Q: The target is the toxin RelE from Clostridia: MRWTVKWFPEAVDNLENLDKSERKKVLKAALKLETDPLRYGKPLGEKLGLDLVGLRKINIQRYRLIYLPKEETVFVAVVAVGKREGLRVYKTAAKRIAEYRELTNNELKKLAGLLK

The starting binder is a nanobody: QVQLQESGGGLVQPGGSLRLSCAASGFTFSDSNMYWVRQAPEKGLEWVSTINAVNNITYYKDSVKGRFTVSRDNAKNTLYLQMNSLKPEDAAQYYCAKQLIDLFFIDISFLENMYRGQGTQVTVSS

Co-folded model of the target and the binder:
């Protein structure tokens, strides 16, 4: 089963701000989300003091790639990429998801309709 | 057929301002998420800004926040980018763009999935 992977534009900006070698490592890790995003990454939860339920992460050395998989639509949205410096990348992801929740859900429904 | 025509580029000194326009036709402009992207010489295409059709919320790359403002006029089918406090690193060919399928999220290699015009050149030099 191949998952469709899309990016928040702000997450693309996160990626573009990395140096070239780190960007390649992050992109290589992101390609694995097409195969098994529910197994490959680690789930996030509320124990970070943030509402990250449904989000998952990939560890890439000091970097984290935060993503939202949707099994019903076989779709993954990359929400944020950043260094693990305290909780910064997780706060960023939580803010993006909370701020854009309605948009995110509508985009997933559009993609599910197009993929049928 | 989708057509996008950018204009308003030029030569400006650091700290100066320019306003880009993009005339759109061949699609329902008011229903489309619209994007500004740019390409500097010998670099890949870079996302700059998005304006969402549903709620008109705007999104910006970090390095242009507070300096650039995207807007649209649905009655004129026109997208705008007001660029203030321009820096040498902002010099690029600027394109307005829309995705083939009208989604907010983008592919990592979105050149192949977007309509864009011929672009307009922004040059920043003293």
């Amino acid at each position: 089963m191949r998952w469709t992977v899309k990016w928040f534009p702000e997450a693309v900006d996160n990626l573009e701000n990395l140096d070239k070698s780190e960007r390649k490592k992050v992109l290589k890790a992101a390609l694995k989300l097409e195969t098994d995003p529910l197994r490959y990454g680690k789930p996030l939860g509320e124990k970070l003091g943030l509402d990250l339920v449904g989000l998952r992460k990939i560890n890439i050395q000091r970097y984290r790639l935060i993503y939202l998989p949707k099994e019903e639509t076989v779709f993954v949205a990359v929400v944020a990429v950043g260094k693990r410096e305290g909780l910064r990348v997780y706060k960023t992801a939580a803010k993006r998801i909370a701020e854009y929740r309605e948009l995110t859900n509508n985009e997933l429904k559009k993609l599910a309709g197009l993929l049928k | 057929q989708v057509q996008l025509q950018e204009s308003g580029g030029g030569l400006v000194q650091p700290g100066g301002s320019l306003r880009l326009s993009c005339a759109a036709s061949g699609f329902t402009f008011s229903d489309s998420n619209m994007y500004w992207v740019r390409q500097a010489p010998e670099k890949g295409l870079e996302w700059v800004s998005t304006i969402n059709a549903v709620n008109n919320i705007t999104y910006y790359k970090d390095s242009v926040k507070g300096r650039f403002t995207v807007s649209r006029d649905n009655a004129k089918n026109t997208l705008y980018l007001q660029m203030n406090s321009l820096k040498p690193e902002d010099a690029a060919q600027y394109y307005c763009a829309k995705q083939l399928i009208d989604l907010f999220f983008i592919d990592i290699s979105f050149l192949e999935n977007m309509y864009r015009g011929q672009g307009t050149q922004v040059t920043v030099s003293s």

Where does it sit?

A: On a patch where the target's strand residues K6, W7 and F75 and loop residue F8 meet helices bearing P9, E10, V12, D13, Y100 and E107. The nanobody's CDR3 loop lies along the strand, while its framework residues W47 and K61 meet target D13. Numbering is sequential along each chain, with no antibody scheme. The structures and binding outcomes here are all predictions, with no experimental measurements behind them.

Q: The starting design is our first reference. Its F105 rests against target K6, W7, F8, F75 and A77. How would you tag the F105L variant: better, worse or tie?

A: Better, by prediction, so it becomes the reference. Leucine keeps most of those neighbours, trades A77 for Y100 and adds a backbone hydrogen bond to target E107. Binder F104 now reaches Y100 too. A smaller hydrophobic side chain may let the loop settle more snugly.

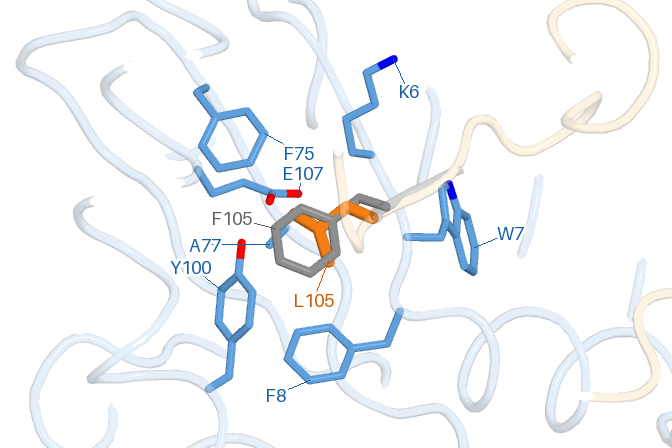
F105L among target K6, W7, F8, F75 and Y100, with the old side chain gray, the new one orange and target residues blue. Dashes in these pictures mark polar contacts in a single prediction; the text goes by what most predictions agree on, which may be fewer bonds.

Q: Binder I101 touches target L114, F104 lies against F8, P9 and Y100, and L105 occupies the patch just described. Is I101W+F104R+L105N an upgrade?

A: No, a large predicted downgrade. The nanobody has no reliable placement. Putting polar side chains against aromatic target residues is a plausible cause, though this variant cannot separate the mutations.

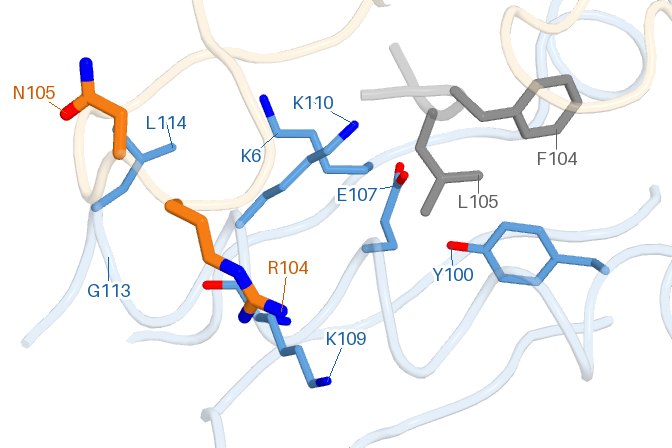
L105N and F104R overlaid on the reference pose, near target K6, Y100 and E107.

Q: Binder Y59 grazes target E10 and E99, D102 makes a backbone hydrogen bond to K110, and L105 sits by W7 and F75. Any binding benefit from Y59D+D102F+L105Y?

A: None. It is a severe predicted liability, with no dependable binding geometry. Aspartate might repel the nearby target glutamates, but either of the other mutations could contribute.

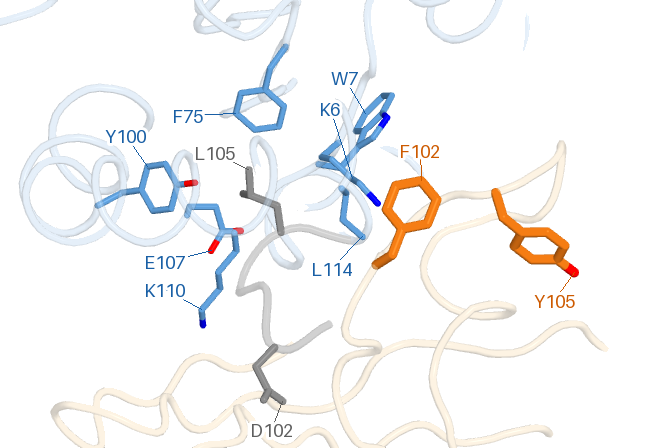
L105Y and D102F overlaid on the reference pose, near target W7, F75 and K110.

Q: Binder L111 has no lasting contact with the target. Is L111Y better, worse or a tie?

A: A predicted tie, so the reference keeps leucine. Tyrosine hydrogen-bonds to target E16, while binder I108 loses touch with target L15. The gain and loss may cancel.

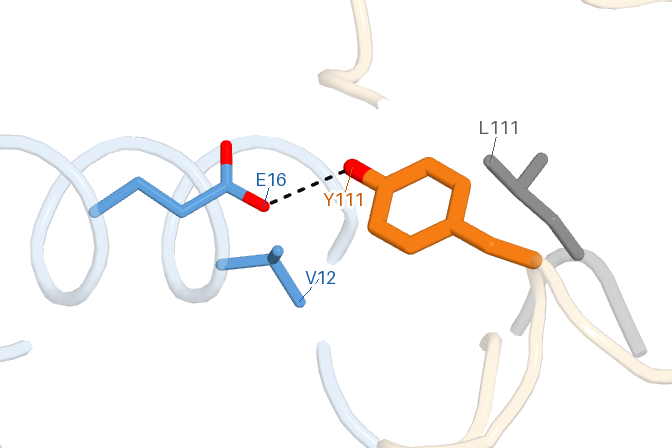
L111Y beside target V12 and E16.

Q: Binder I57 leans on target E99, D107 forms a salt bridge with K6, and F110 has no consistent partner. Is I57N+D107M+F110L an upgrade?

A: No, a steep downgrade in the predictions, which yield no trustworthy complex. Methionine cannot pair with the charge on target K6, which may matter, but that mutation is not isolated.

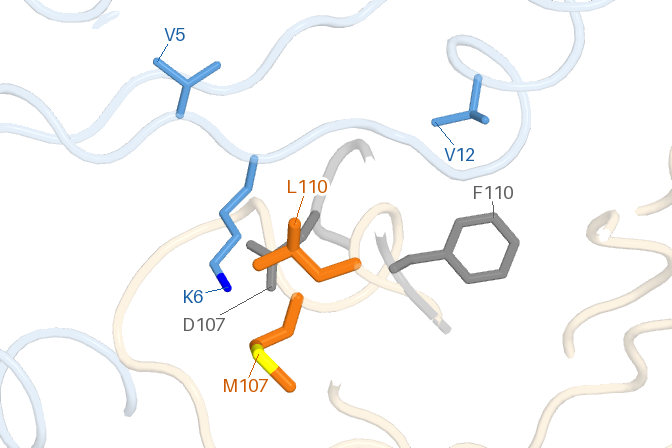
D107M and F110L overlaid on the reference pose, with target V5, K6 and V12.

Q: Binder L103 nestles against target E107, K110 and L111, while F104 and L105 cover the area around target F8 and Y100. Does L103V+F104M+L105V bring any benefit?

A: None, and the expected harm is large, with no clear docking position. All the replacements are hydrophobic, which suggests that this stretch needs a particular shape as well as greasiness.

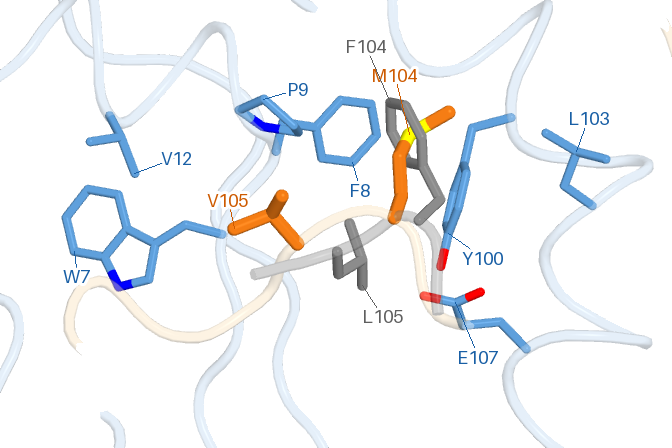
L105V and F104M overlaid on the reference pose, near target W7, F8, P9 and Y100.

Q: Binder S109 makes no stable target contact. Which tag does S109Y get?

A: Worse, by a wide predicted margin, and its placement is uncertain. The serine's contacts do not explain this. Perhaps a bulky ring crowds the interface or reshapes the loop.

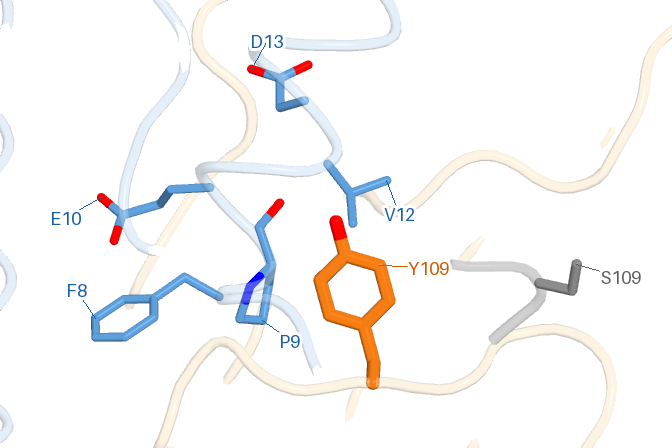
S109Y overlaid on the reference pose, near target P9, V12 and D13.

Q: Back to binder I57 by target E99, L105 in the aromatic patch, and D107 paired with K6. Is I57H+L105K+D107F an upgrade?

A: No, a major computed downgrade, without a convincing bound arrangement. Adding a lysine and removing an aspartate beside the target's positive K6 could be costly, though the individual effects are unknown.

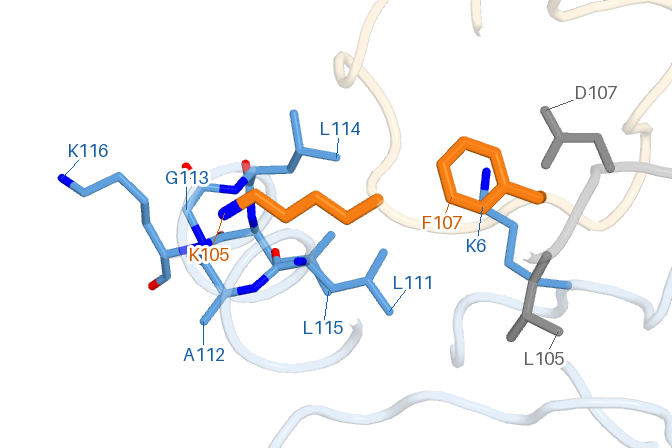
L105K and D107F overlaid on the reference pose, with target K6, L111, L114 and L115.

Q: Binder F104 contacts target F8, P9 and Y100, with a backbone hydrogen bond to E107. Any benefit from F104R alone?

A: None. It is a serious predicted liability, enough by itself to leave the complex unresolved. These target rings probably favor a flat, nonpolar partner over a charged one.

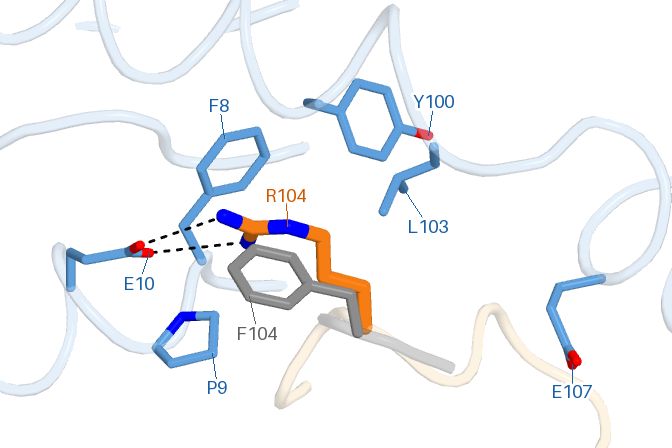
F104R among target F8, P9, Y100 and E107.

Q: And L103R alone, replacing the binder leucine that touches target E107, K110 and L111: better, worse or tie?

A: Far worse, as modelled, with no well-defined pose. Arginine could in principle pair with target E107, but its length, or its charge near K110, may get in the way.

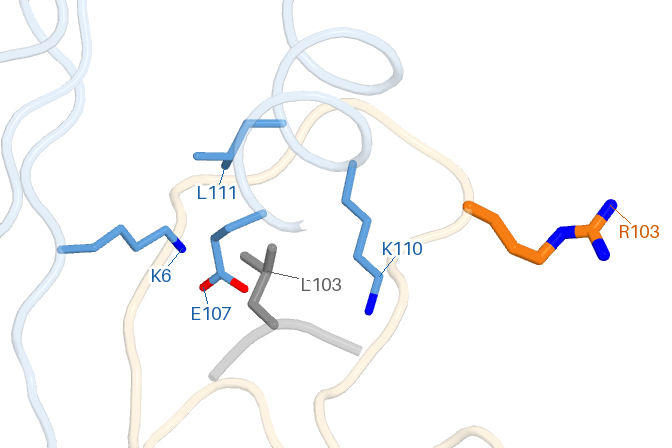
L103R overlaid on the reference pose, near target E107, K110 and L111.

Q: Binder T50 brushes target P9, and L103 lies by K110. Binder I106 touches target W7, P9 and V12, and its backbone hydrogen-bonds to that of W7. Is T50L+L103R+I106F an upgrade?

A: No, a large predicted downgrade, again lacking a credible placement. L103R does that alone, so this says little about the other mutations.

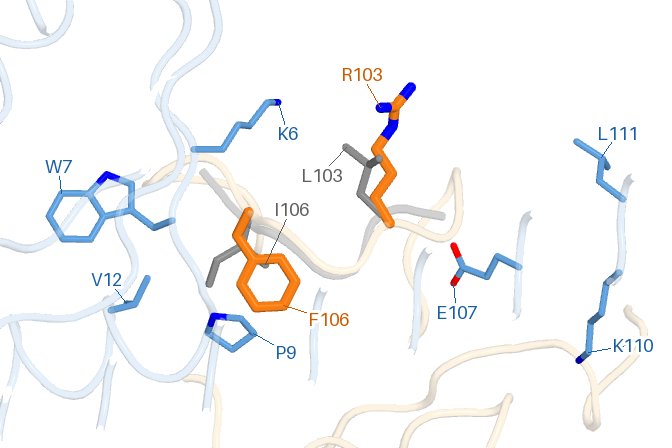
I106F and L103R with target W7, P9, V12 and K110.

Q: L103G removes the binder side chain that meets target E107, K110 and L111. Any binding benefit?

A: None. It is a predicted liability, though milder than arginine. Glycine holds no steady contact. Binder W47 and K61 gain polar interactions with target E16, but D102 loses its bond to target K110, I106 its packing on W7, and I108 its contact with L15. The leucine seems to help brace this version of the loop.

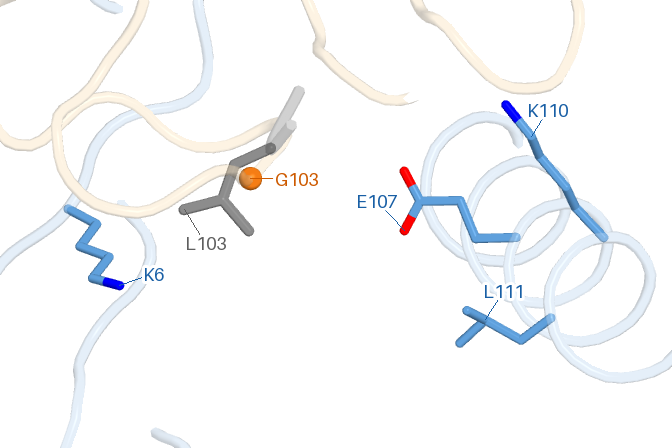
L103G near target K6, E107, K110 and L111.

Q: Binder Y59 skims target E10 and E99, L103 meets the helix around K110, and I106 covers W7, P9 and V12. How would you tag Y59R+L103G+I106V?

A: Better, in the predictions, and these mutations join F105L in the reference. The pose shifts. R59 lies against target P9 and forms a salt bridge with E10, while G103 has no regular partner. V106 keeps the backbone bond to target W7 and the packing on W7 and P9, but leaves V12. Binder I57 now meets target L103, and binder D62 moves away from the like-charged target D13, although other like charges draw close. The new salt bridge and smaller valine may suit the shifted pose, but this variant alone cannot divide the credit.

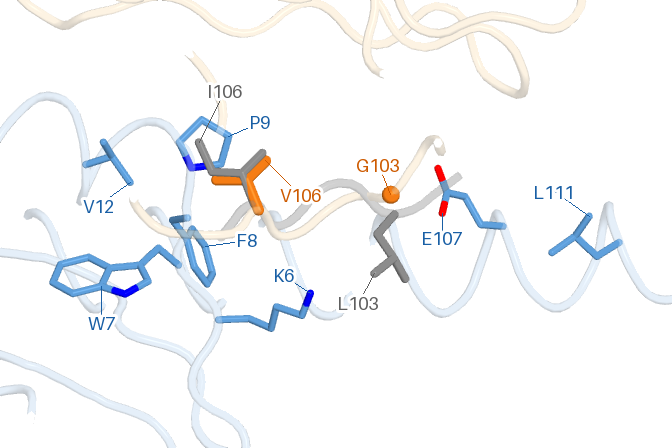
I106V and L103G with target W7, P9, V12 and E107.

Q: V106I restores isoleucine where binder V106 touches target W7 and P9. Is that an upgrade?

A: No, a large predicted downgrade. Isoleucine keeps the backbone bond and regains target V12, yet binder F110 loses contact with target P9. Valine therefore matters in this background, perhaps because even one extra carbon disturbs the neighbouring packing.

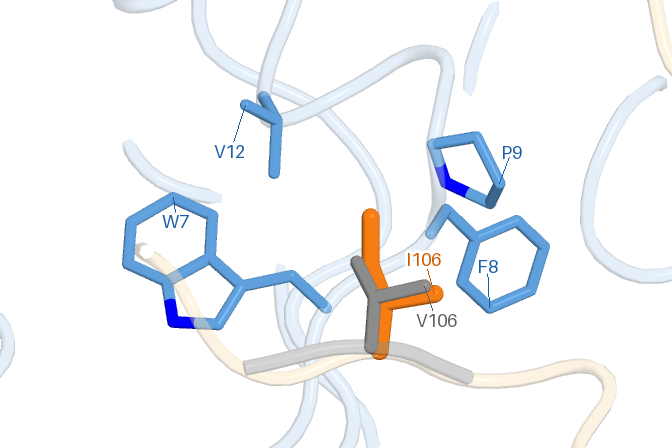
V106I among target W7, F8, P9 and V12.

Q: Binder N55 only just reaches target L103, I57 rests on it, and L105 contacts target K6, W7, F8, F75 and Y100. Any benefit from N55S+I57L+L105Y?

A: None. It is an expected liability. S55 has no persistent contact, and L57 still meets target L103. Y105 gains target A77 but gives up W7 and Y100, while binder R59 picks up E99 and Y100. A ring at 105 may fit less well than leucine, as with phenylalanine earlier, though the accompanying mutations could share the blame.

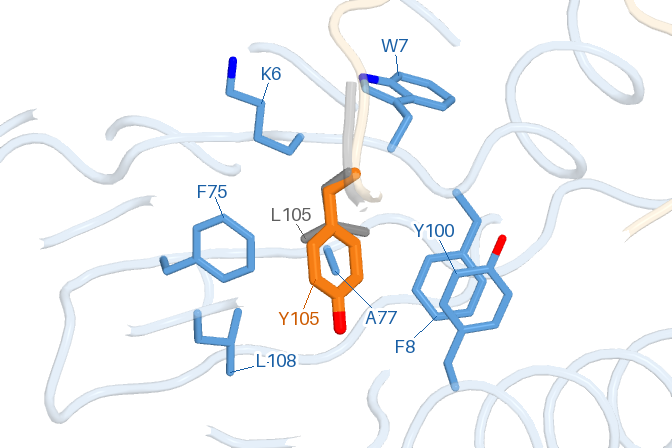
L105Y among target K6, W7, F8, F75, A77 and Y100.

Q: Which design comes out best overall?

A: Y59R+L103G+F105L+I106V, which is predicted to be far better than the start, with moderate confidence in its modelled interface. Its sequence is: QVQLQESGGGLVQPGGSLRLSCAASGFTFSDSNMYWVRQAPEKGLEWVSTINAVNNITRYKDSVKGRFTVSRDNAKNTLYLQMNSLKPEDAAQYYCAKQLIDGFLVDISFLENMYRGQGTQVTVSS

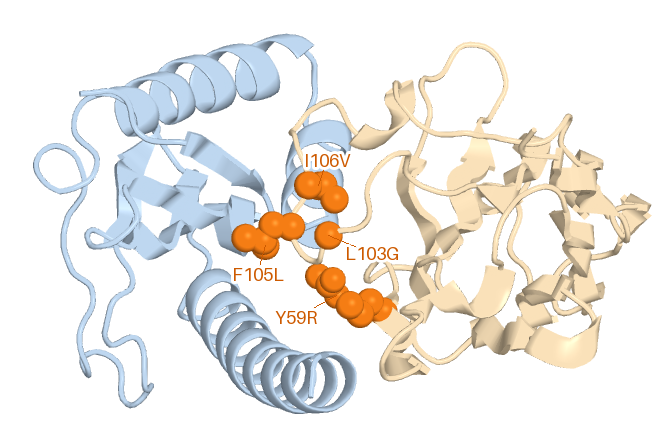
The whole final complex, with the target pale blue, the binder pale orange and side chains that differ from the start as orange spheres.

Q: What does this target want from a binder?

A: The predictions favor a closely fitted hydrophobic CDR3: phenylalanine at 104 against target F8 and Y100, leucine at 105 by W7 and F75, and, in the final pose, valine at 106 with its backbone bonded to W7. Binder I108 and F110 extend that surface to target L15 and V12. Around it, the favored design pairs opposite charges: binder R59, K61, D62 and D107 with target E10, D13, R96 and K6, respectively, though no variant isolates those pairs.

They disfavor arginine at binder 103 or 104, tyrosine at 109, and extra bulk at 105 or 106. Glycine at 103 is unfavorable alone but tolerated alongside R59 and V106, so each side chain has to be judged together with the rest of the design.